Mutating a nanobody against RlpA

The target is the probable endolytic peptidoglycan transglycosylase RlpA from Bacteroidota: MKKFLYLFVTIIVFTSCGKYVTKTGKASYYSDNLRGNKTANGERYQPSEYTAAHKKLPFNTTVKVTNLNNNKTVTVRINDRGPYVSGRIIDLSKAAAKELGMLNSGVVNVKIKYKRKNQ

The starting nanobody, numbered sequentially along its chain: QVQLVESGGGLVQTGDSLRLSCAASGRTSSSNIMGWFRQAPGKERELVAAIHLIVGYIYYADFAKGRFTISRDNAKNMLYLRMSSLKPEDTAVYYCAATTIINPPYDAEYFDYWGQGTQVTVSS

Structure prediction before any mutation:
């Protein structure tokens, strides 16, 4: 109970400062078969754009993604929801996955970094 | 453009198994996700299970894990829900649903197509 309260208070304090949030987890990328299909924000998936899926981040949030195996980075914009697979925190467009050097491995450990929303 | 028809509901006893079927017709190739929702009296529709038709991911609600199995037969355009170890709290109308969204939130508002529902009643 007290730990949950302190976490909630900490989140409130940081919402006004524009602080960055860092999370780790697994990333994958969209199948080519999904080209032109609708994303959760109403856009259509284009493999050449730098876009991604995230469970809860507001649409159009910019996220820096780091592949923890090779330290390559890419910046993507959230336009979809999911992934809903345990341990997976982001699914990337093919262009973003290619820039991260992850096409052959398919699933990689990543770090994601984004601004906490409030300015 | 997509029609969904559920069947297989009925009255069963606690501990029984039941298989629900959903026949899909029309322009089913544009759907990305099919799934099962349920609605108990006085409650909102809630996800039971979903399968991503393109990439094959399967998702289960916590109450369904270990007891329910979603599957599909692409050749017949059928979606199935095998429910086992049924409990009285599983009593609900079960709906087949589909969406064209790649990765929707699994809330009912993001599903475009719905069947009429099939009643499952689990008695003591």
């Amino acid at each position: 109970m007290k730990k949950f309260l302190y976490l909630f208070v900490t989140i409130i304090v940081f919402t006004s400062c524009g602080k960055y949030v860092t999370k780790t987890g697994k990333a994958s990328y969209y199948s080519d078969n999904l080209r032109g299909n609708k994303t959760a924000n109403g856009e259509r998936y284009q493999p050449s754009e730098y876009t991604a899926a995230h469970k809860k981040l507001p649409f159009n949030t910019t996220v820096k993604v780091t592949n923890l195996n090779n330290n390559k980075t890419v910046t993507v914009r959230i336009n979809d929801r999911g992934p809903y697979v345990s341990g997976r925190i982001i699914d990337l467009s093919k262009a973003a996955a290619k820039e991260l050097g992850m096409l052959n491995s398919g699933v990689v450990n990543v770090k994601i970094k984004y601004k906490r929303k409030n300015q | 453009q997509v029609q969904l028809v559920e069947s297989g509901g009925g009255l069963v006893q606690t501990g029984d198994s039941l298989r629900l079927s959903c026949a899909a017709s029309g322009r089913t190739s544009s759907s990305n996700i099919m799934g099962w929702f349920r609605q108990a009296p006085g409650k909102e529709r809630e996800l039971v299970a979903a399968i991503h038709l393109i990439v094959g991911y399967i998702y289960y609600a916590d109450f369904a894990k270990g007891r329910f199995t979603i599957s599909r037969d692409n050749a017949k355009n059928m979606l199935y829900l095998r429910m086992s170890s049924l409990k009285p709290e599983d009593t609900a109308v079960y709906y087949c649903a589909a969406t064209t969204i790649i990765n929707p939130p699994y809330d009912a508002e993001y599903f475009d197509y719905w069947g009429q529902g099939t009643q499952v009643t689990v008695s003591s």

All structures here are computed, so read every effect on binding as a prediction rather than a measurement.

1. Y59D, in the nanobody's CDR2, is predicted to bind worse than the starting design. Y59 has no steady contact with the target to begin with, and the model cannot place the aspartate mutant reliably, so the contacts do not explain the loss. Trading a large aromatic ring for a short, charged side chain might disturb the neighbouring binder residues, but that is a guess. The starting design remains the template, meaning the best design so far, on which each mutant is built.

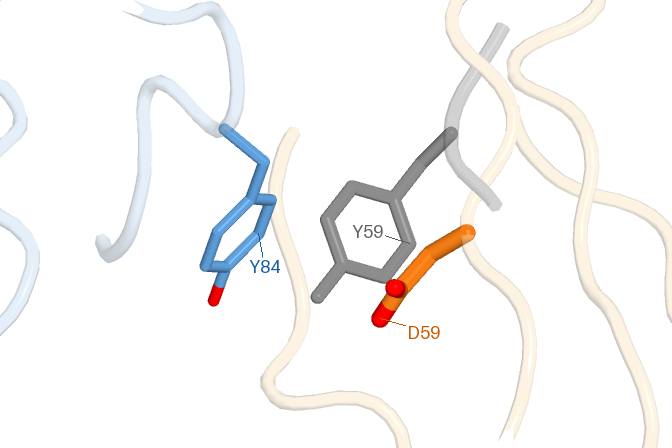
Y59D is shown near target Y84, with the old side chain in gray, the new one in orange and the target in blue. Dashes in these pictures mark polar contacts in a single prediction; the text follows the consensus of the predictions, so the two can differ.

2. With I102E in CDR3, the modelled interaction gets weaker. In the template, I102 rests against target Y30, L34, N37, K38 and Y45, and its backbone hydrogen bonds to the backbone of K38. The mutant has no dependable bound structure to compare with this. The aromatic rings and leucine give the site a largely nonpolar character, so a glutamate would probably pay heavily for shedding its water there. Isoleucine stays.

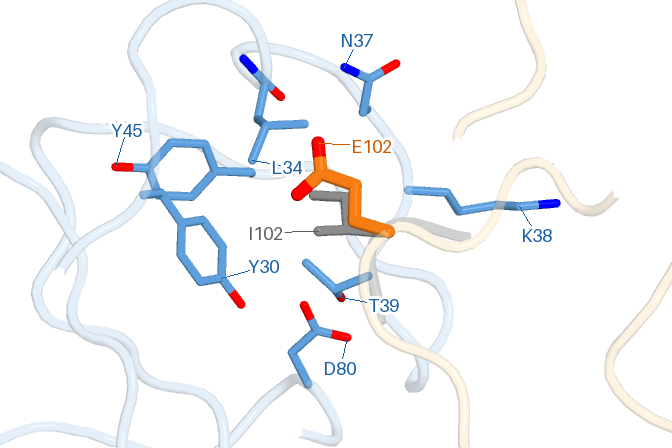
I102E is overlaid on the template's pose, among target Y30, L34, N37, K38 and Y45.

3. N103K, at the next CDR3 position, makes the nanobody less likely to bind, by the model. N103 hydrogen bonds to target D80 and lies against target R81. On paper a lysine could pair with D80, but no reliable pose emerges to support that idea. Lysine is much longer than asparagine and would bring a positive charge close to R81, and either feature could be the trouble. The mutation is dropped.

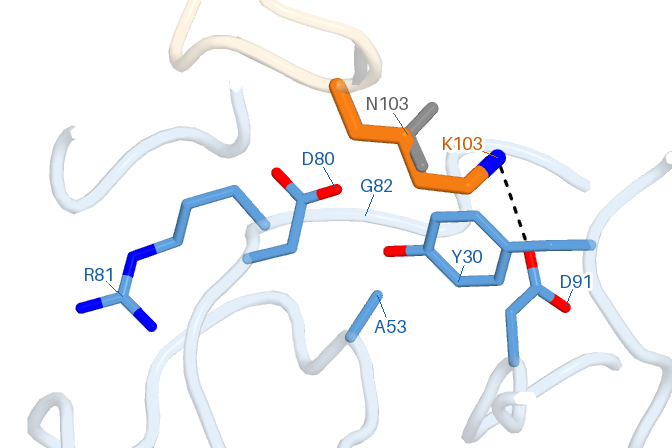
N103K is shown with nearby target residues, including D80, R81, G82 and D91.

4. The N103T mutant is also predicted to bind worse than the template. Its position on the target is uncertain, so there is no telling whether the threonine hydroxyl can replace the asparagine's hydrogen bond to target D80. Since threonine is short and neutral, length and charge cannot account for both losses at this position. Its branched beta carbon may crowd the site or favor a different backbone shape. The template is unchanged.

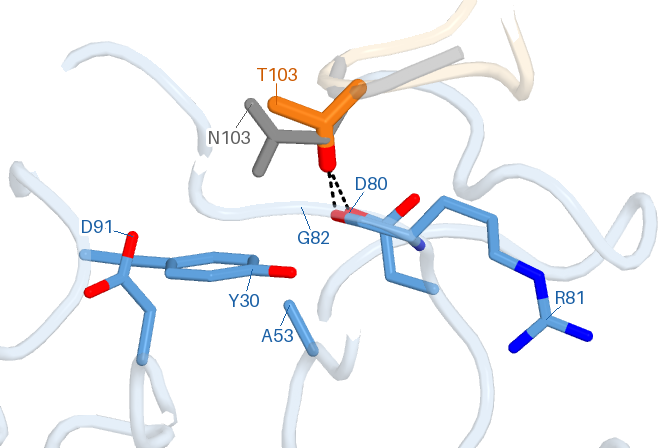
N103T appears alongside target Y30, D80, R81 and G82.

5. N103S strengthens the modelled interaction. Where asparagine bonds to target D80 and leans on R81, serine makes a backbone-to-backbone hydrogen bond with R81 and also bonds to that residue's backbone through its hydroxyl. Serine is essentially threonine without the methyl group, so the comparison suggests that a small, unbranched polar side chain lets CDR3 settle against the target's main chain. That reading also fits the result with lysine. N103S becomes part of the template.

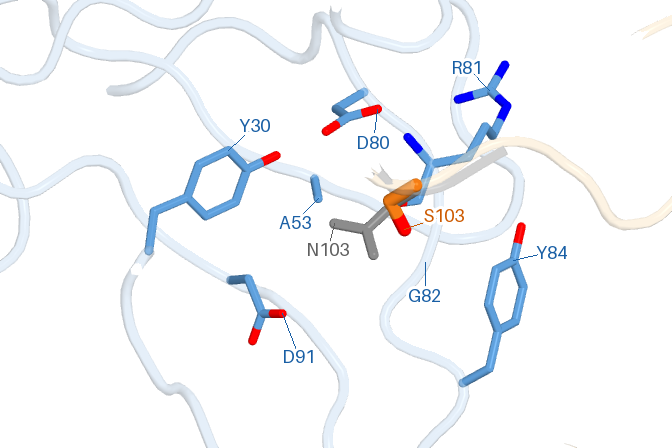
N103S is shown with target D80, R81, G82 and Y84 among its surroundings.

6. I102L is predicted to bind far worse than the new template. The isoleucine's contacts with target Y30, L34, N37, K38 and Y45 give way to a complex that the model cannot settle on. Leucine has the same size and much the same hydrophobicity, but it branches one carbon farther from the backbone. Taken with I102E, this suggests that the site selects for shape as well as nonpolar character. Isoleucine's beta branching may also help hold the backbone in position to bond with target K38. I102 is kept.

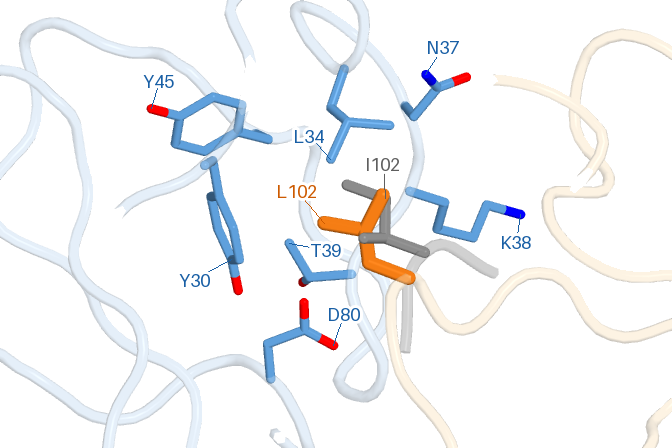
I102L is drawn among target Y30, L34, N37, K38, T39 and Y45.

7. Y57D, in CDR2, makes the modelled interaction much stronger. In the current template, Y57 touches target V85 and hydrogen bonds to target R88. Aspartate preserves the V85 contact and forms a salt bridge with R88. The likely source of the gain is that a carboxylate complements arginine's positive charge better than a neutral tyrosine does. The same substitution is unfavorable at binder position 59, which argues for a local pairing over a general benefit from negative charge. The template now carries Y57D/N103S.

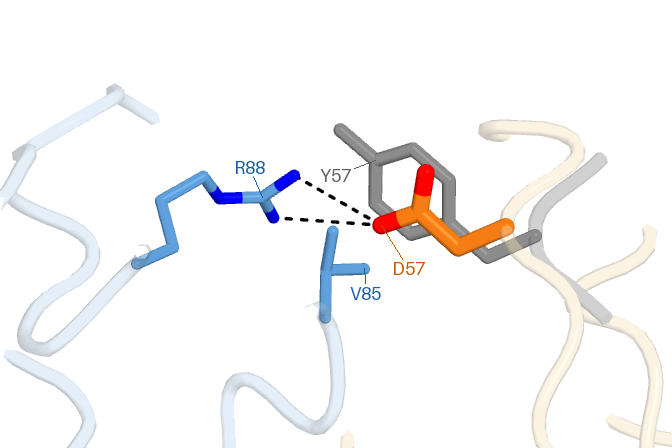
Y57D is shown beside target V85 and R88.

8. The model rates I54M, another CDR2 mutation, as less likely to bind. I54 sits against target L34, and methionine keeps that contact while also reaching target N33. The contacts alone therefore do not explain the drop. Possibly the flexible methionine costs more to hold in place than the compact isoleucine, and gains little from touching a polar asparagine. Reaching more of the target does not necessarily improve a design, and the template retains I54.

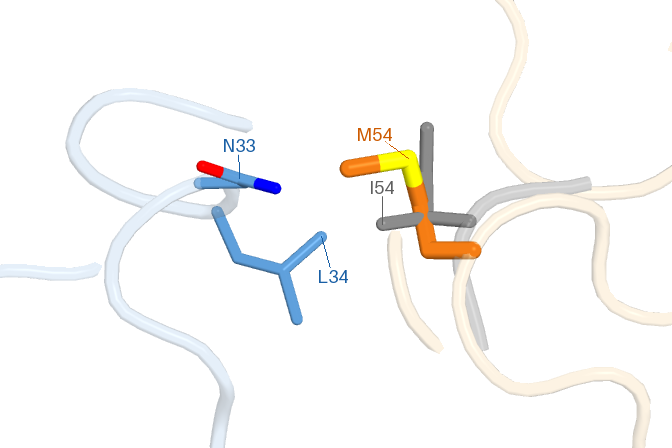
I54M is shown next to target N33 and L34.

9. H52N/P105L changes CDR2 and CDR3 together, and predicted binding is far worse. In the template, H52 only grazes target L34, while P105 lies against target R81. The double mutant has no trustworthy placement on the target. Proline restricts the backbone, so replacing it could loosen CDR3, although the histidine might also have a structural role that its light contact does not reveal. Neither mutation is tested alone, so the loss cannot be assigned to one of them. Both are discarded.

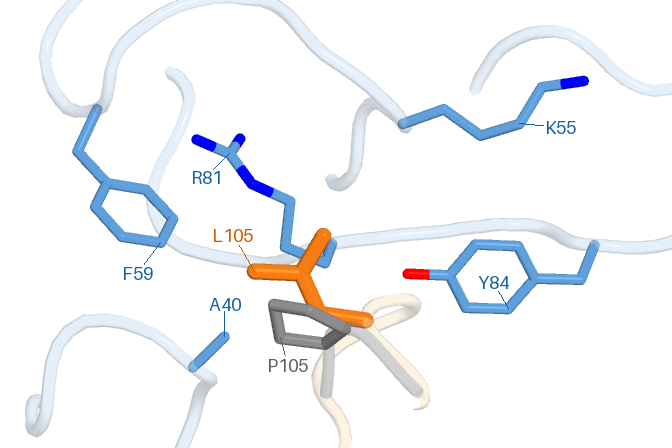
P105L from the double mutant is overlaid on the template's pose, near target A40, R81 and Y84.

10. With S103P, the nanobody is much less likely to bind, by the model. S103 uses both its backbone and its hydroxyl to hydrogen bond to the backbone of target R81. Proline has neither a hydroxyl nor a backbone NH, and its ring limits the shapes the loop can take. The mutant gives no clear bound arrangement, but losing the close pairing with R81 is a plausible cause. Serine remains the best of the residues tried here and stays in the template.

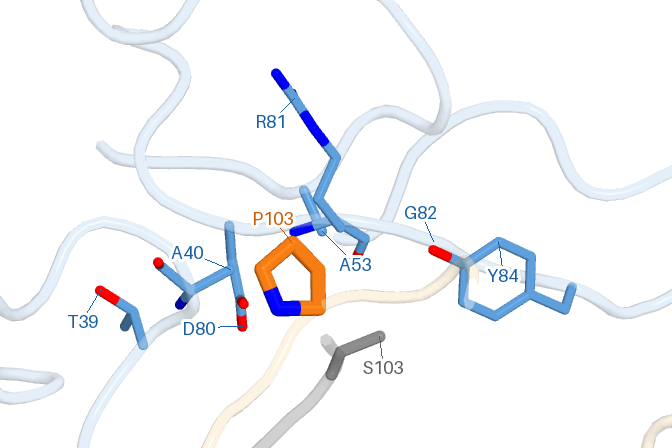
S103P is superimposed on the template's pose, with target D80, R81, G82 and Y84 nearby.

11. P104A greatly weakens the modelled interaction. P104, in CDR3, hydrogen bonds through its backbone to target Y84. Alanine has the same backbone carbonyl and could in principle make that bond, yet the model finds no convincing way to seat the mutant. The inference is that the proline ring holds this stretch of loop in a shape that points the carbonyl at the target. A side chain can matter even when the contact runs through the main chain. P104 is retained.

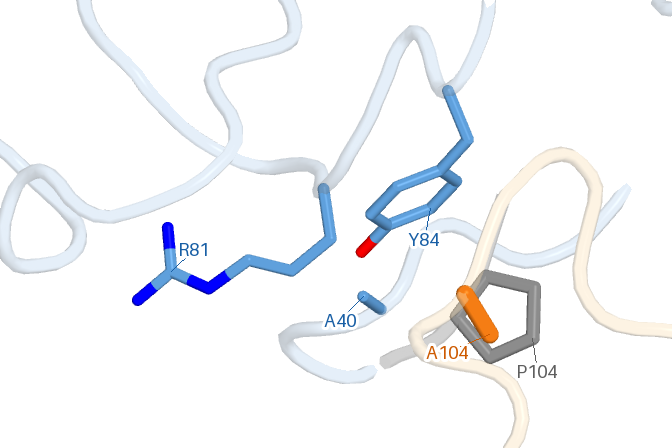
P104A is shown with target A40, R81 and Y84.

12. The CDR3 mutant Y106E is predicted to bind much worse. Y106 rests against target Y84, a contact between aromatic residues that can shield nonpolar surface from water. Where the glutamate would sit is unclear, because the mutant's pose is unreliable. A charged, strongly hydrated carboxylate is probably a poor substitute for a ring against Y84. The mutation is not carried forward.

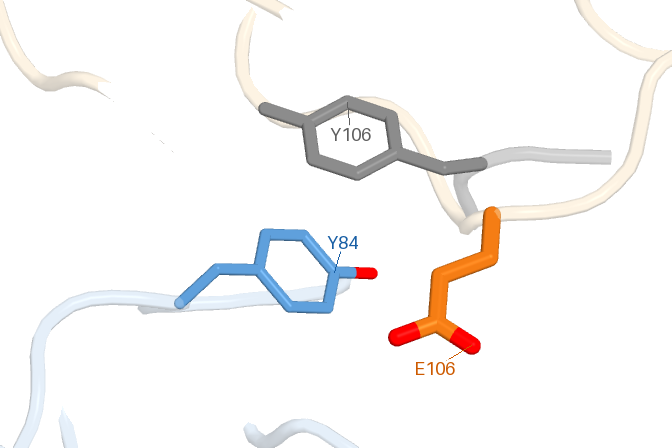
Y106E is shown beside target Y84.

13. For D57F/T100Y, the modelled interaction gets far weaker. D57 contacts target V85 and forms the salt bridge with R88, whereas T100 in CDR3 only brushes target N37 and K38. The model leaves the mutant's binding geometry unresolved. Phenylalanine cannot form a salt bridge, so a loss would be consistent with the earlier gain from Y57D. However, a bulky tyrosine at position 100 could also crowd the interface, and this pair does not separate the two effects. The template keeps D57 and T100.

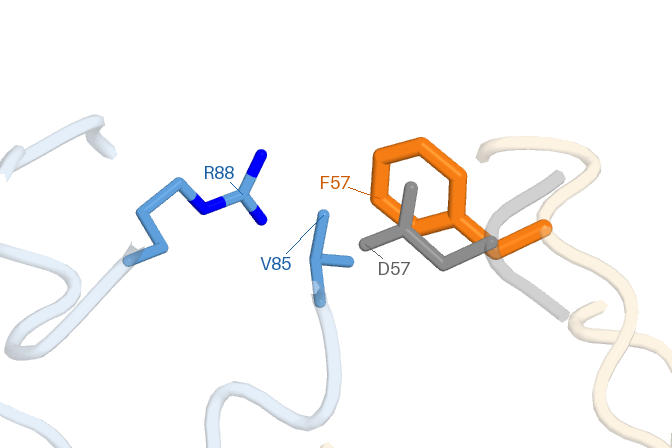
D57F from the double mutant is shown with target V85 and R88.

14. I101L/Y106L, both in CDR3, is predicted to bind better. I101 contacts target A40 in the current template, and L101 lies against target K38 instead, where lysine's hydrocarbon stem offers a plausible surface for a leucine. L106 maintains the contact that tyrosine makes with target Y84. Set beside Y106E, this suggests that position 106 needs nonpolar surface but can do without an aromatic ring. Either mutation, or the combination, could be responsible for the gain. Both join the template.

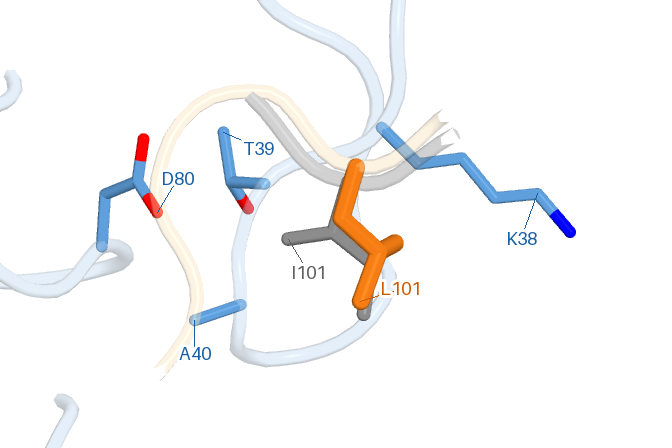
I101L from the double mutant is shown near target K38, T39, A40 and D80.

15. By the model, I102L/P105Q is far less likely to bind. In the template, I102 still nestles among target Y30, L34, N37, K38 and Y45, and P105 still meets target R81. No credible pose is found for the mutant. I102L alone causes a large predicted loss on an earlier template, so it may be enough to explain this one. The separate effect of P105Q is unknown, except that it does not rescue the leucine. Neither mutation is kept.

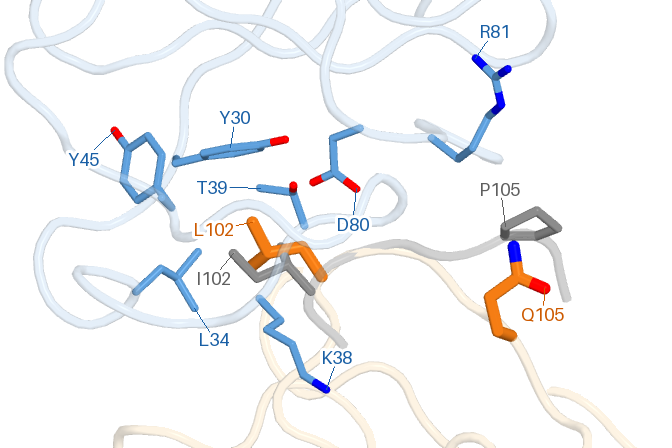
I102L/P105Q is shown with target Y30, L34, K38, Y45 and R81.

The best design overall is Y57D/I101L/N103S/Y106L. It is predicted to bind far better than the starting nanobody, and its interface is modelled with confidence.

Its sequence is: QVQLVESGGGLVQTGDSLRLSCAASGRTSSSNIMGWFRQAPGKERELVAAIHLIVGDIYYADFAKGRFTISRDNAKNMLYLRMSSLKPEDTAVYYCAATTLISPPLDAEYFDYWGQGTQVTVSS

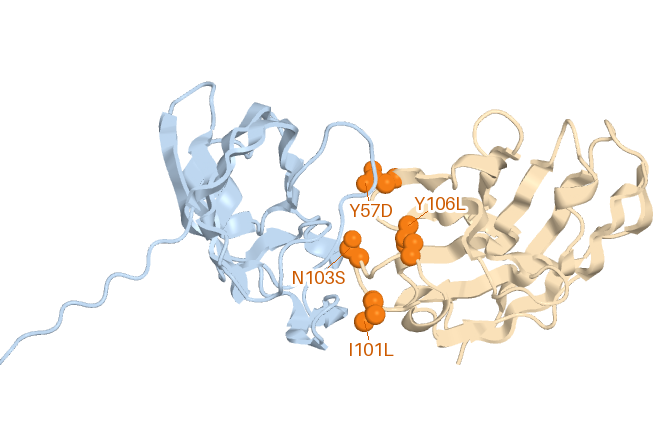
The whole final complex is shown with the target in pale blue, the nanobody in pale orange and the side chains that differ from the start as orange spheres.

The predictions favor a binder that meets RlpA mainly through CDR3 positions 101 to 106. They prefer isoleucine at 102, fitted against target Y30, L34, N37, K38 and Y45 and bonded to the K38 backbone. At 103 they favor a small, unbranched serine that pairs with the backbone of target R81, and at 104 a proline whose backbone bonds to target Y84. P105, against target R81, is sensible to keep, though it is only ever changed alongside another residue. Leucines at 101 and 106 are favored as a pair, offering nonpolar surface to target K38 and Y84.

Outside CDR3, the clearest preference is for aspartate at 57, opposite target R88. Isoleucine is favored over methionine at 54, against target L34, and tyrosine over aspartate at 59, which touches target Y84 in the final model. N32 in CDR1 hydrogen bonds to target N37 in that model, but no alternative is tested.

The predictions argue against acidic residues at binder positions 59, 102 and 106, against lysine, threonine or proline at 103, and against alanine at 104. They also warn against assuming that a similar side chain is safe at 102, where even leucine is predicted to bind far worse.